# Design review of a minibinder against Thiorhodococcus SdhE

The binder covered a patch of the FAD assembly factor SdhE from Thiorhodococcus made up of an arginine-rich helix bearing a tryptophan, the loop after it, and a separate stretch with several acidic side chains. The binder was 79 residues long and met this surface with two helices.

Target sequence: MDDDEQLRRLRWQCRRGMLELDHLFSRFLELGYADLTPADRLLFTELLREQDQDLHNLLISRSELPEARYRELIEQIRAVASESGG

Starting binder sequence: PSLPEILEMKIQAYEARFFAQLLAAKRKVHAFVKKQFSGLSEKEQKKIEKDLKNAVDLELDALHDAGIAQLNAEAAAAQ

The two are predicted to dock like this:
Amino acid sequence: MDDDEQLRRLRWQCRRGMLELDHLFSRFLELGYADLTPADRLLFTELLREQDQDLHNLLISRSELPEARYRELIEQIRAVASESGG
Amino acid sequence: PSLPEILEMKIQAYEARFFAQLLAAKRKVHAFVKKQFSGLSEKEQKKIEKDLKNAVDLELDALHDAGIAQLNAEAAAAQ
């Protein structure tokens, strides 16, 4: 599977149907994903298997605390969103 | 528009329609779990819901990949 197919597959997995969450993942794929280690990229694909509302609570509303294994990754994803915050 | 742009537009239209089916399936899973397993704890219901939604995701991811591969093959044959 070439890099373009991998990226399309990843974008498909990131599409959740929640406007803010979809925008956040799109920005993260553009601005932060390339900086992840291979291990953290695998962890990101595992994170994408979480339920949509749980992801929204972790990344957008921030009403839920992350599991320890995801904590650093979630902070990195949240940091991309904070750069566009005022 | 160029042929690669036309292909991308077709892929995006396909994904939007298929994504609507995915969302509808996930809503049915949520409602089913709330109705059929109402006697279980919230934690147990979330586990069942997560497992069922992951099964839906796996099936629909495979169908998505097959549909994208078909669109790519059609574009290549048209060139």

At the start, Glu8, Ile11 and Glu15 on the binder's first helix met target Arg8, while Glu15, Phe18 and Phe19 lay against target Trp12. The second helix contacted target Arg8, Arg9 and Trp12 and also reached the acidic stretch. Every structure and binding effect described here was predicted by computation, not measured. Each variant was compared with the template, meaning the best design up to that point.

1. Per the model, binding after Glu15Phe moved downward relative to the template. Glu15, on the binder's first helix, had formed a salt bridge with target Arg8 and rested against target Trp12. The variant could not be placed reliably on the target, so its contacts offered no explanation, and the template stood.

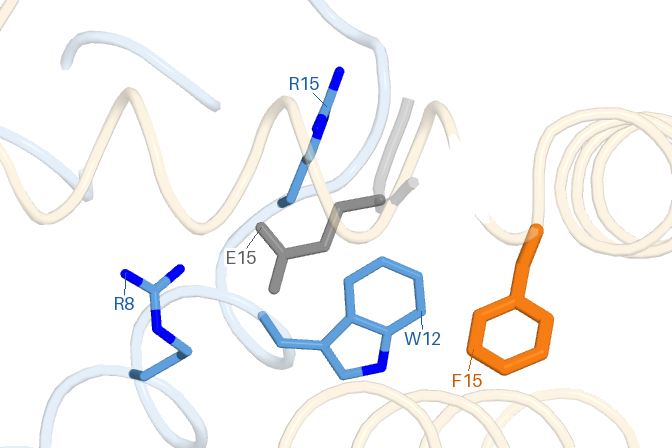
Glu15Phe laid onto the template's pose, with the old side chain in gray, the new one in orange and target Arg8, Trp12 and Arg15 in blue. These views use one predicted model apiece and draw its polar contacts as dashes; the text counts only contacts that most of the models share.

2. With Leu22Lys on the binder, predicted affinity increased greatly. The first-helix leucine had only grazed target Trp12, whereas lysine packed against it, plausibly because its long chain and positive tip suit an aromatic ring. Binder Asp61 also gained packing on that tryptophan, while binder Lys46 lost a backbone hydrogen bond with target Gln51. This variant became the template.

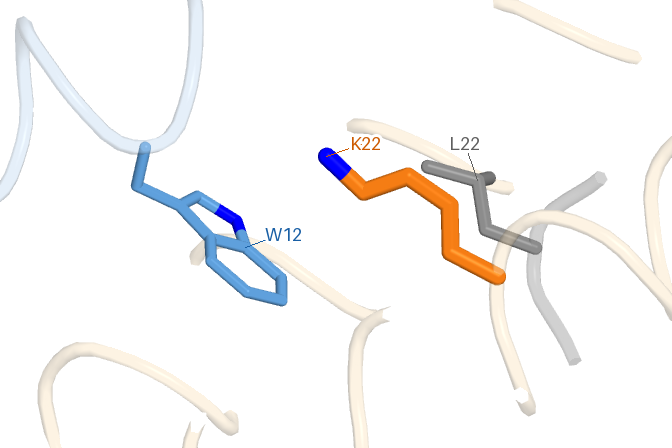
Leu22Lys beside target Trp12.

3. It seemed from the model that His64Phe left affinity much lower. Both rings lay against target Trp12 from the second helix, but binder Glu15 lost its packing there, while binder Lys26 gained a salt bridge to target Asp52. The smaller, polar histidine may have fitted this charged neighbourhood better, and it was retained.

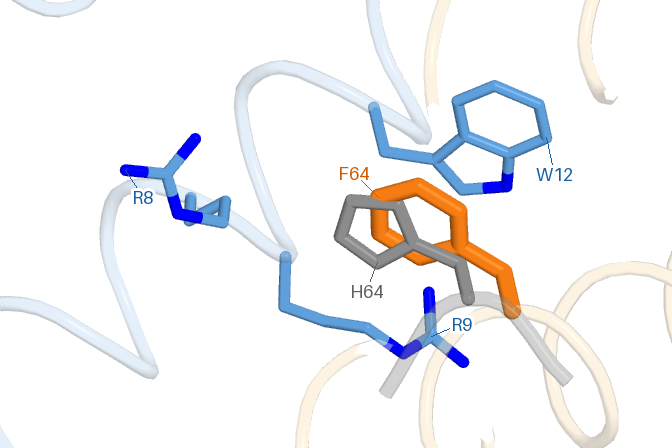
His64Phe with target Arg8, Arg9 and Trp12.

4. Introducing Ile11Lys gave a steep decline in predicted binding, and the change was dropped. The first-helix isoleucine had rested against target Arg8. A lysine there would put one positive charge beside another, but the variant had no dependable pose in which to check that inference.

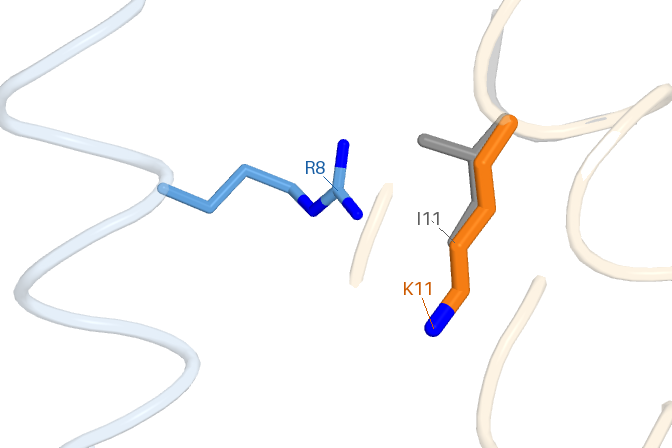
Ile11Lys laid onto the template's pose, beside target Arg8.

5. Modelled binding after Lys22Asn moved sharply downward. Asparagine made no lasting contact with the target, so the lysine's packing on target Trp12 disappeared, as did that of binder Asp61. Polarity alone was apparently no substitute for lysine's reach and charge, and the binder kept Lys22.

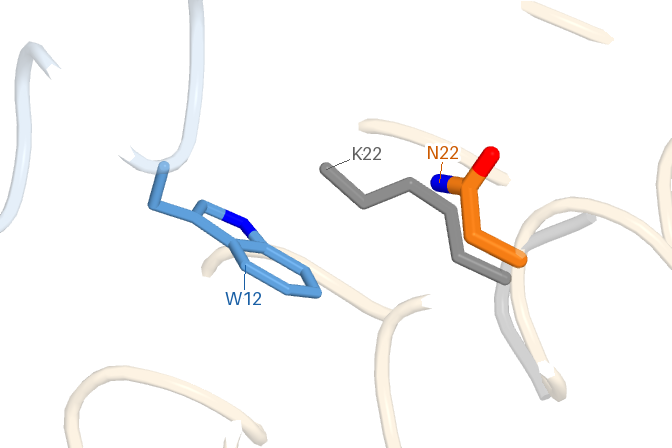
Lys22Asn beside target Trp12.

6. In the Asn54Ala variant, computed affinity decreased greatly. Asn54, on the binder's second helix, had hydrogen-bonded to the backbone of target Arg49, which a methyl side chain cannot do. Alanine held no steady contact, the pose shifted, and binder Asp61 lost its packing on target Trp12. The asparagine probably helped to position the binder, and it stayed.

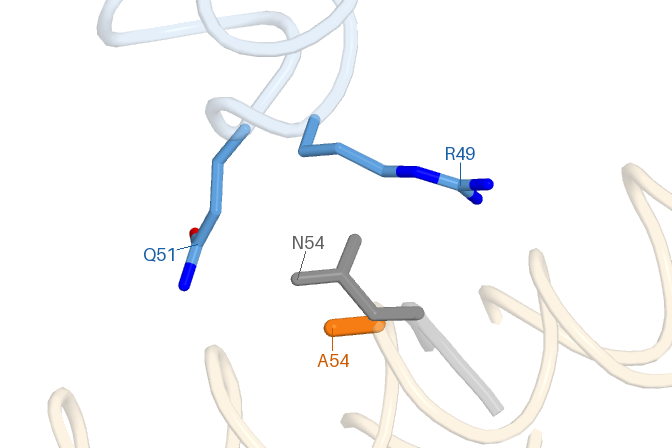
Asn54Ala with target Arg49 and Gln51.

7. Glu15Ile appeared to leave predicted affinity far lower, and it was not kept. Isoleucine still lay against target Trp12 but could not form the salt bridge to target Arg8. Binder Asp61 lost its packing on the tryptophan, while binder Lys26 paired with target Asp52. Isoleucine branches next to the backbone, and that shape may have offered too little in return for the lost charge.

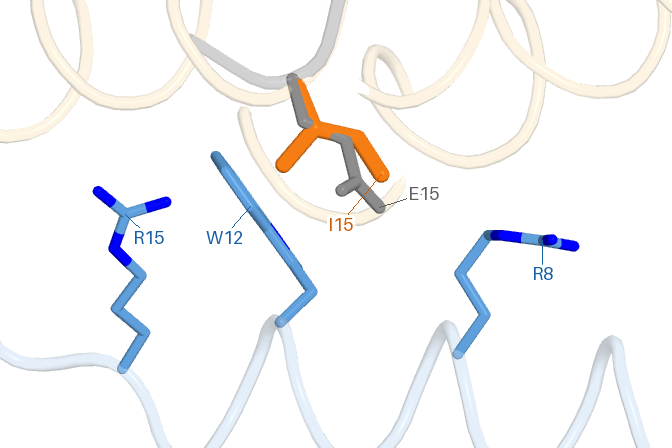
Glu15Ile with target Arg8, Trp12 and Arg15.

8. Introducing Phe18Leu brought an improvement in modelled binding. In this template the first-helix phenylalanine only brushed target Trp12, whereas leucine settled against it, suggesting that the smaller aliphatic group fitted more easily. Binder Lys26 gained a salt bridge to target Asp52, and binder Asp61 lost its packing on the tryptophan. The new template carried Leu18 and Lys22.

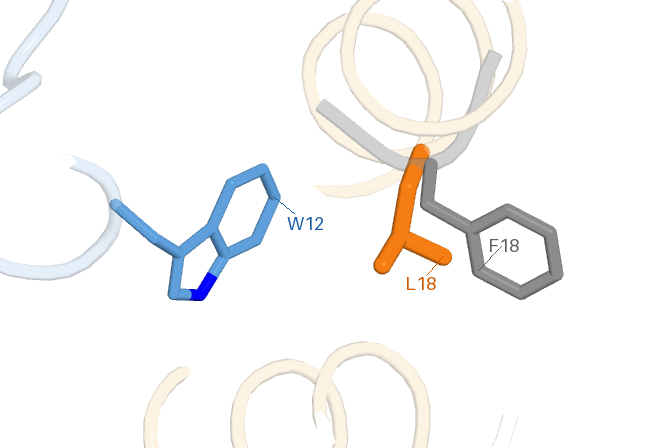
Phe18Leu beside target Trp12.

9. Per the model, binding after Ala25Met moved neither up nor down to any clear degree. Neither side chain kept a contact with the target from this first-helix position, so the extra length apparently had nothing to engage. The template kept alanine.

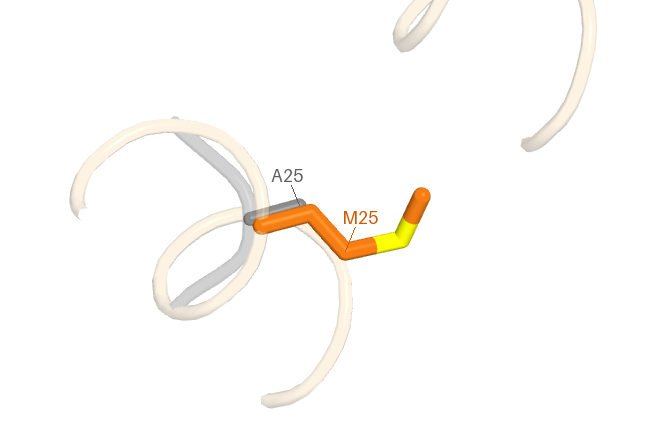
Ala25Met, with no target residue close enough to be drawn.

10. With Glu15Leu on the binder, predicted affinity increased. Leucine kept the packing on target Trp12 and gave up the salt bridge to target Arg8. Binder Asp61 gained packing on target Gln13, and binder His64 on target Arg8 and Arg9. Binder Lys26 lost its pairing with target Asp52, and binder Asn54 a hydrogen bond to target Gln51. Leucine's shape may have let the second helix sit closer, although phenylalanine and isoleucine had been tried in earlier templates, which limited the comparison. The change was carried forward.

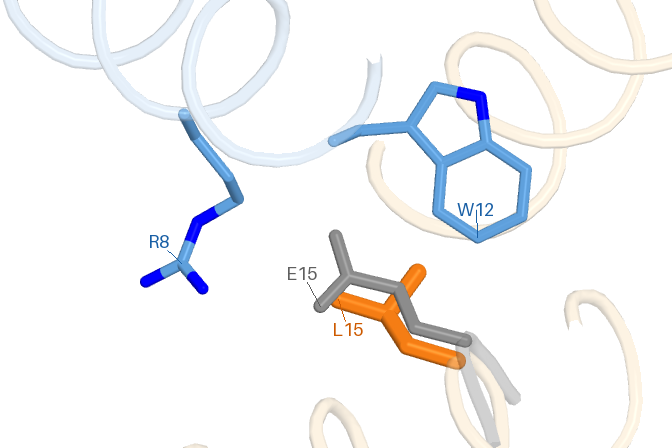
Glu15Leu with target Arg8 and Trp12.

11. It seemed that Leu23Met left computed affinity about where it was. Both hydrophobic side chains merely skimmed target Arg16 from the first helix, which probably gave the exchange little to act on. Binder Asp61 lost its packing on target Gln13 at no evident cost, and the template was unchanged.

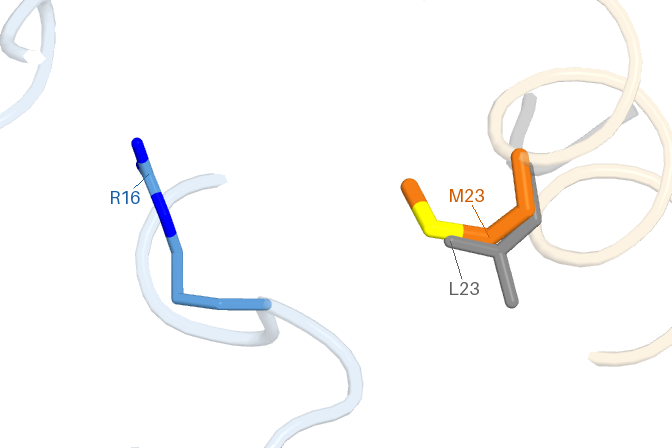
Leu23Met beside target Arg16.

12. Introducing Lys50Ala produced no real shift in predicted binding. The second-helix lysine had lain against target Glu50 and Gln51 and formed a salt bridge with the former, while alanine touched only the latter. Binder Lys26 and Asn54 regained their bonds to target Asp52 and Gln51, respectively, whereas binder Asp61 and His64 lost packing on target Gln13 and Arg8. Gains and losses may have cancelled, and lysine stayed.

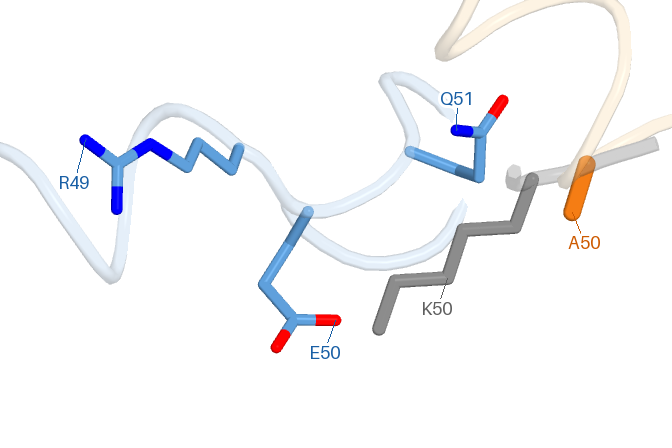
Lys50Ala with target Arg49, Glu50 and Gln51.

13. Modelled binding after Asn72Tyr stayed roughly level. Asparagine, late in the second helix, had brushed target Glu5, and tyrosine touched target Arg8 just as lightly. Binder Asp61 lost its packing on target Gln13. The position seemed too peripheral for the ring to help, and the change was not adopted.

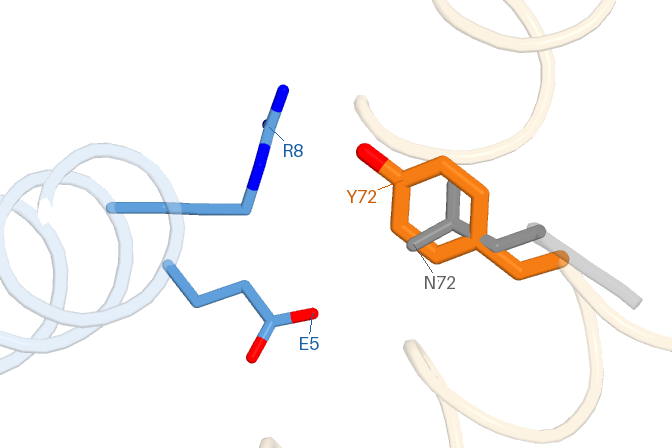
Asn72Tyr with target Glu5 and Arg8.

14. In the Leu18His variant, predicted affinity decreased sharply. Leucine had packed against target Trp12, and with histidine no trustworthy pose emerged. A polar ring may be a poor replacement for that aliphatic contact, though there were no new contacts to confirm it. The template kept Leu18.

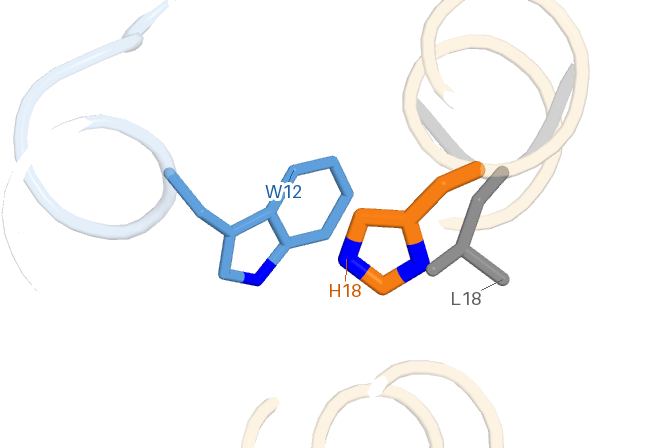
Leu18His laid onto the template's pose, beside target Trp12.

15. Leu15Trp appeared to leave modelled affinity lower. The new ring still met target Trp12 and also reached target Arg11, while binder Asp61 lost its packing on target Gln13. Together with the phenylalanine and isoleucine results, this suggested that shape mattered more here than hydrophobic bulk. Leucine was retained.

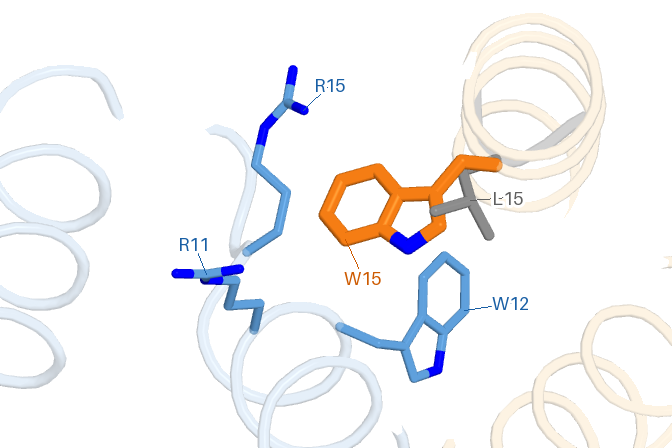
Leu15Trp with target Arg11, Trp12 and Arg15.

16. Introducing Phe19Val led to a large decline in computed binding. The first-helix phenylalanine had spanned target Trp12, Arg15, Arg16 and Gly17, and valine reached only the first two. Binder Leu15, Asp61 and His64 also lost packing on the target helix. Binder Lys22 gained hydrogen bonds to the backbone of target Trp12 and Arg15, and binder Leu23 met target Gly17, but these apparently could not replace the broad ring. The change was rejected.

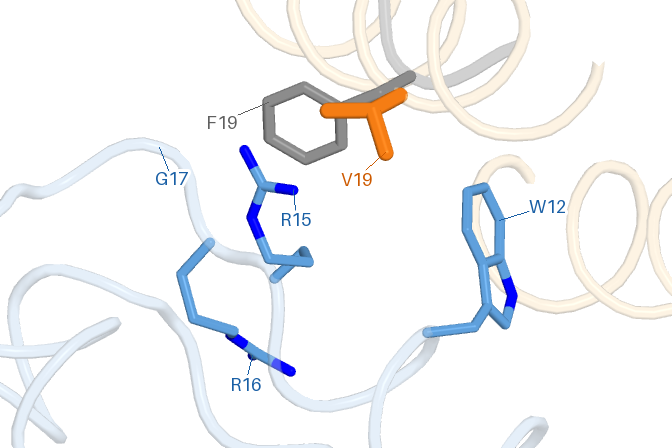
Phe19Val with target Trp12, Arg15, Arg16 and Gly17.

17. Per the model, binding after Ile11Lys, now in the template carrying Leu15 and Leu18, moved far downward. Isoleucine had still rested on target Arg8, and once more the variant could not be placed with confidence. Charge repulsion remained a plausible but unconfirmed cause, and isoleucine stayed.

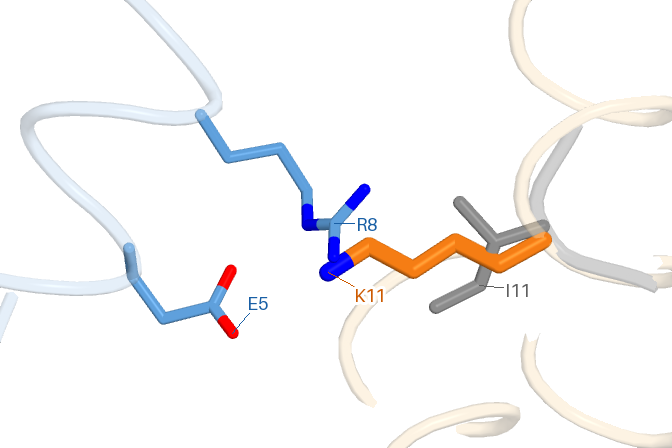
Ile11Lys laid onto the template's pose, with target Glu5 and Arg8.

18. With Ile68His on the binder, predicted affinity decreased. Histidine preserved this second-helix contact with target Arg8, but binder Glu8 lost its salt bridge to that arginine and binder Ile11 its packing on it. Binder Lys26 also came near the like charge of target Arg16. Isoleucine may have held the first arginine where its other partners could reach it, and the template stood.

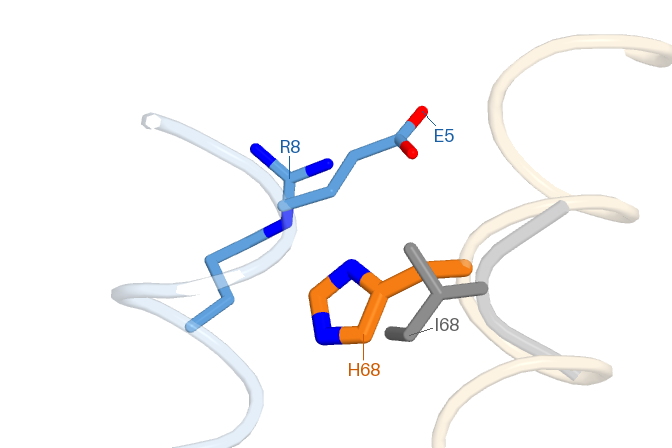
Ile68His with target Glu5 and Arg8.

19. It seemed from the model that Asp61Ser left affinity lower. The second-helix aspartate had packed against target Arg9 and Gln13, formed a salt bridge with the arginine and hydrogen-bonded to target Trp12 and Gln13. Serine, probably too short and lacking the charge, scarcely reached any of them. Binder Leu15 traded target Trp12 for Arg8, and binder Lys22 gained hydrogen bonds to the backbone of target Trp12 and Arg15. Aspartate was kept.

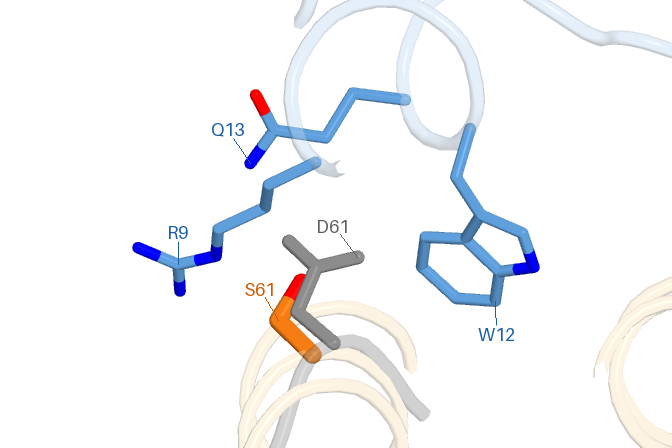
Asp61Ser with target Arg9, Trp12 and Gln13.

The best design overall was variant 10, which carried Glu15Leu, Phe18Leu and Leu22Lys. It was predicted to bind far better than the starting design, and its interface was modelled with confidence.

Final binder sequence: PSLPEILEMKIQAYLARLFAQKLAAKRKVHAFVKKQFSGLSEKEQKKIEKDLKNAVDLELDALHDAGIAQLNAEAAAAQ

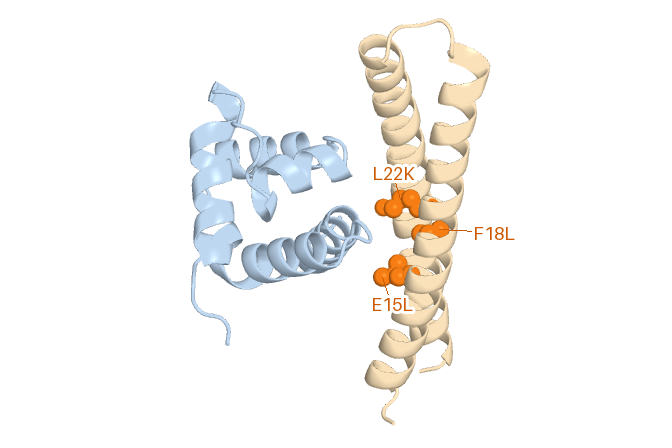
The whole final complex, with the target in pale blue, the binder in pale orange and the side chains that differ from the start as orange spheres.

The predictions favored a binder that fitted closely around target Trp12. On the first helix that meant leucines at positions 15 and 18, a lysine at 22, and a phenylalanine at 19 broad enough to cover the adjoining target loop. On the second helix it meant histidine at 64 and an aspartate at 61 bonding to target Arg9, Trp12 and Gln13. They also favored isoleucines at 11 and 68 against target Arg8, and an asparagine at 54 to hydrogen-bond to the backbone of target Arg49. Binder Glu8, Lys46 and Asp65 formed salt bridges with target Arg8, Asp54 and Arg9, respectively, but were never varied. Binder positions 23, 25, 50 and 72 each tolerated the one change tried.

The predictions disfavored aromatic or beta-branched side chains at binder position 15, rings at 18, phenylalanine at 64, a positive charge at 11 and histidine at 68. They also weighed against shorter side chains at 19, 22, 54 and 61, each of which gave up contact with the target.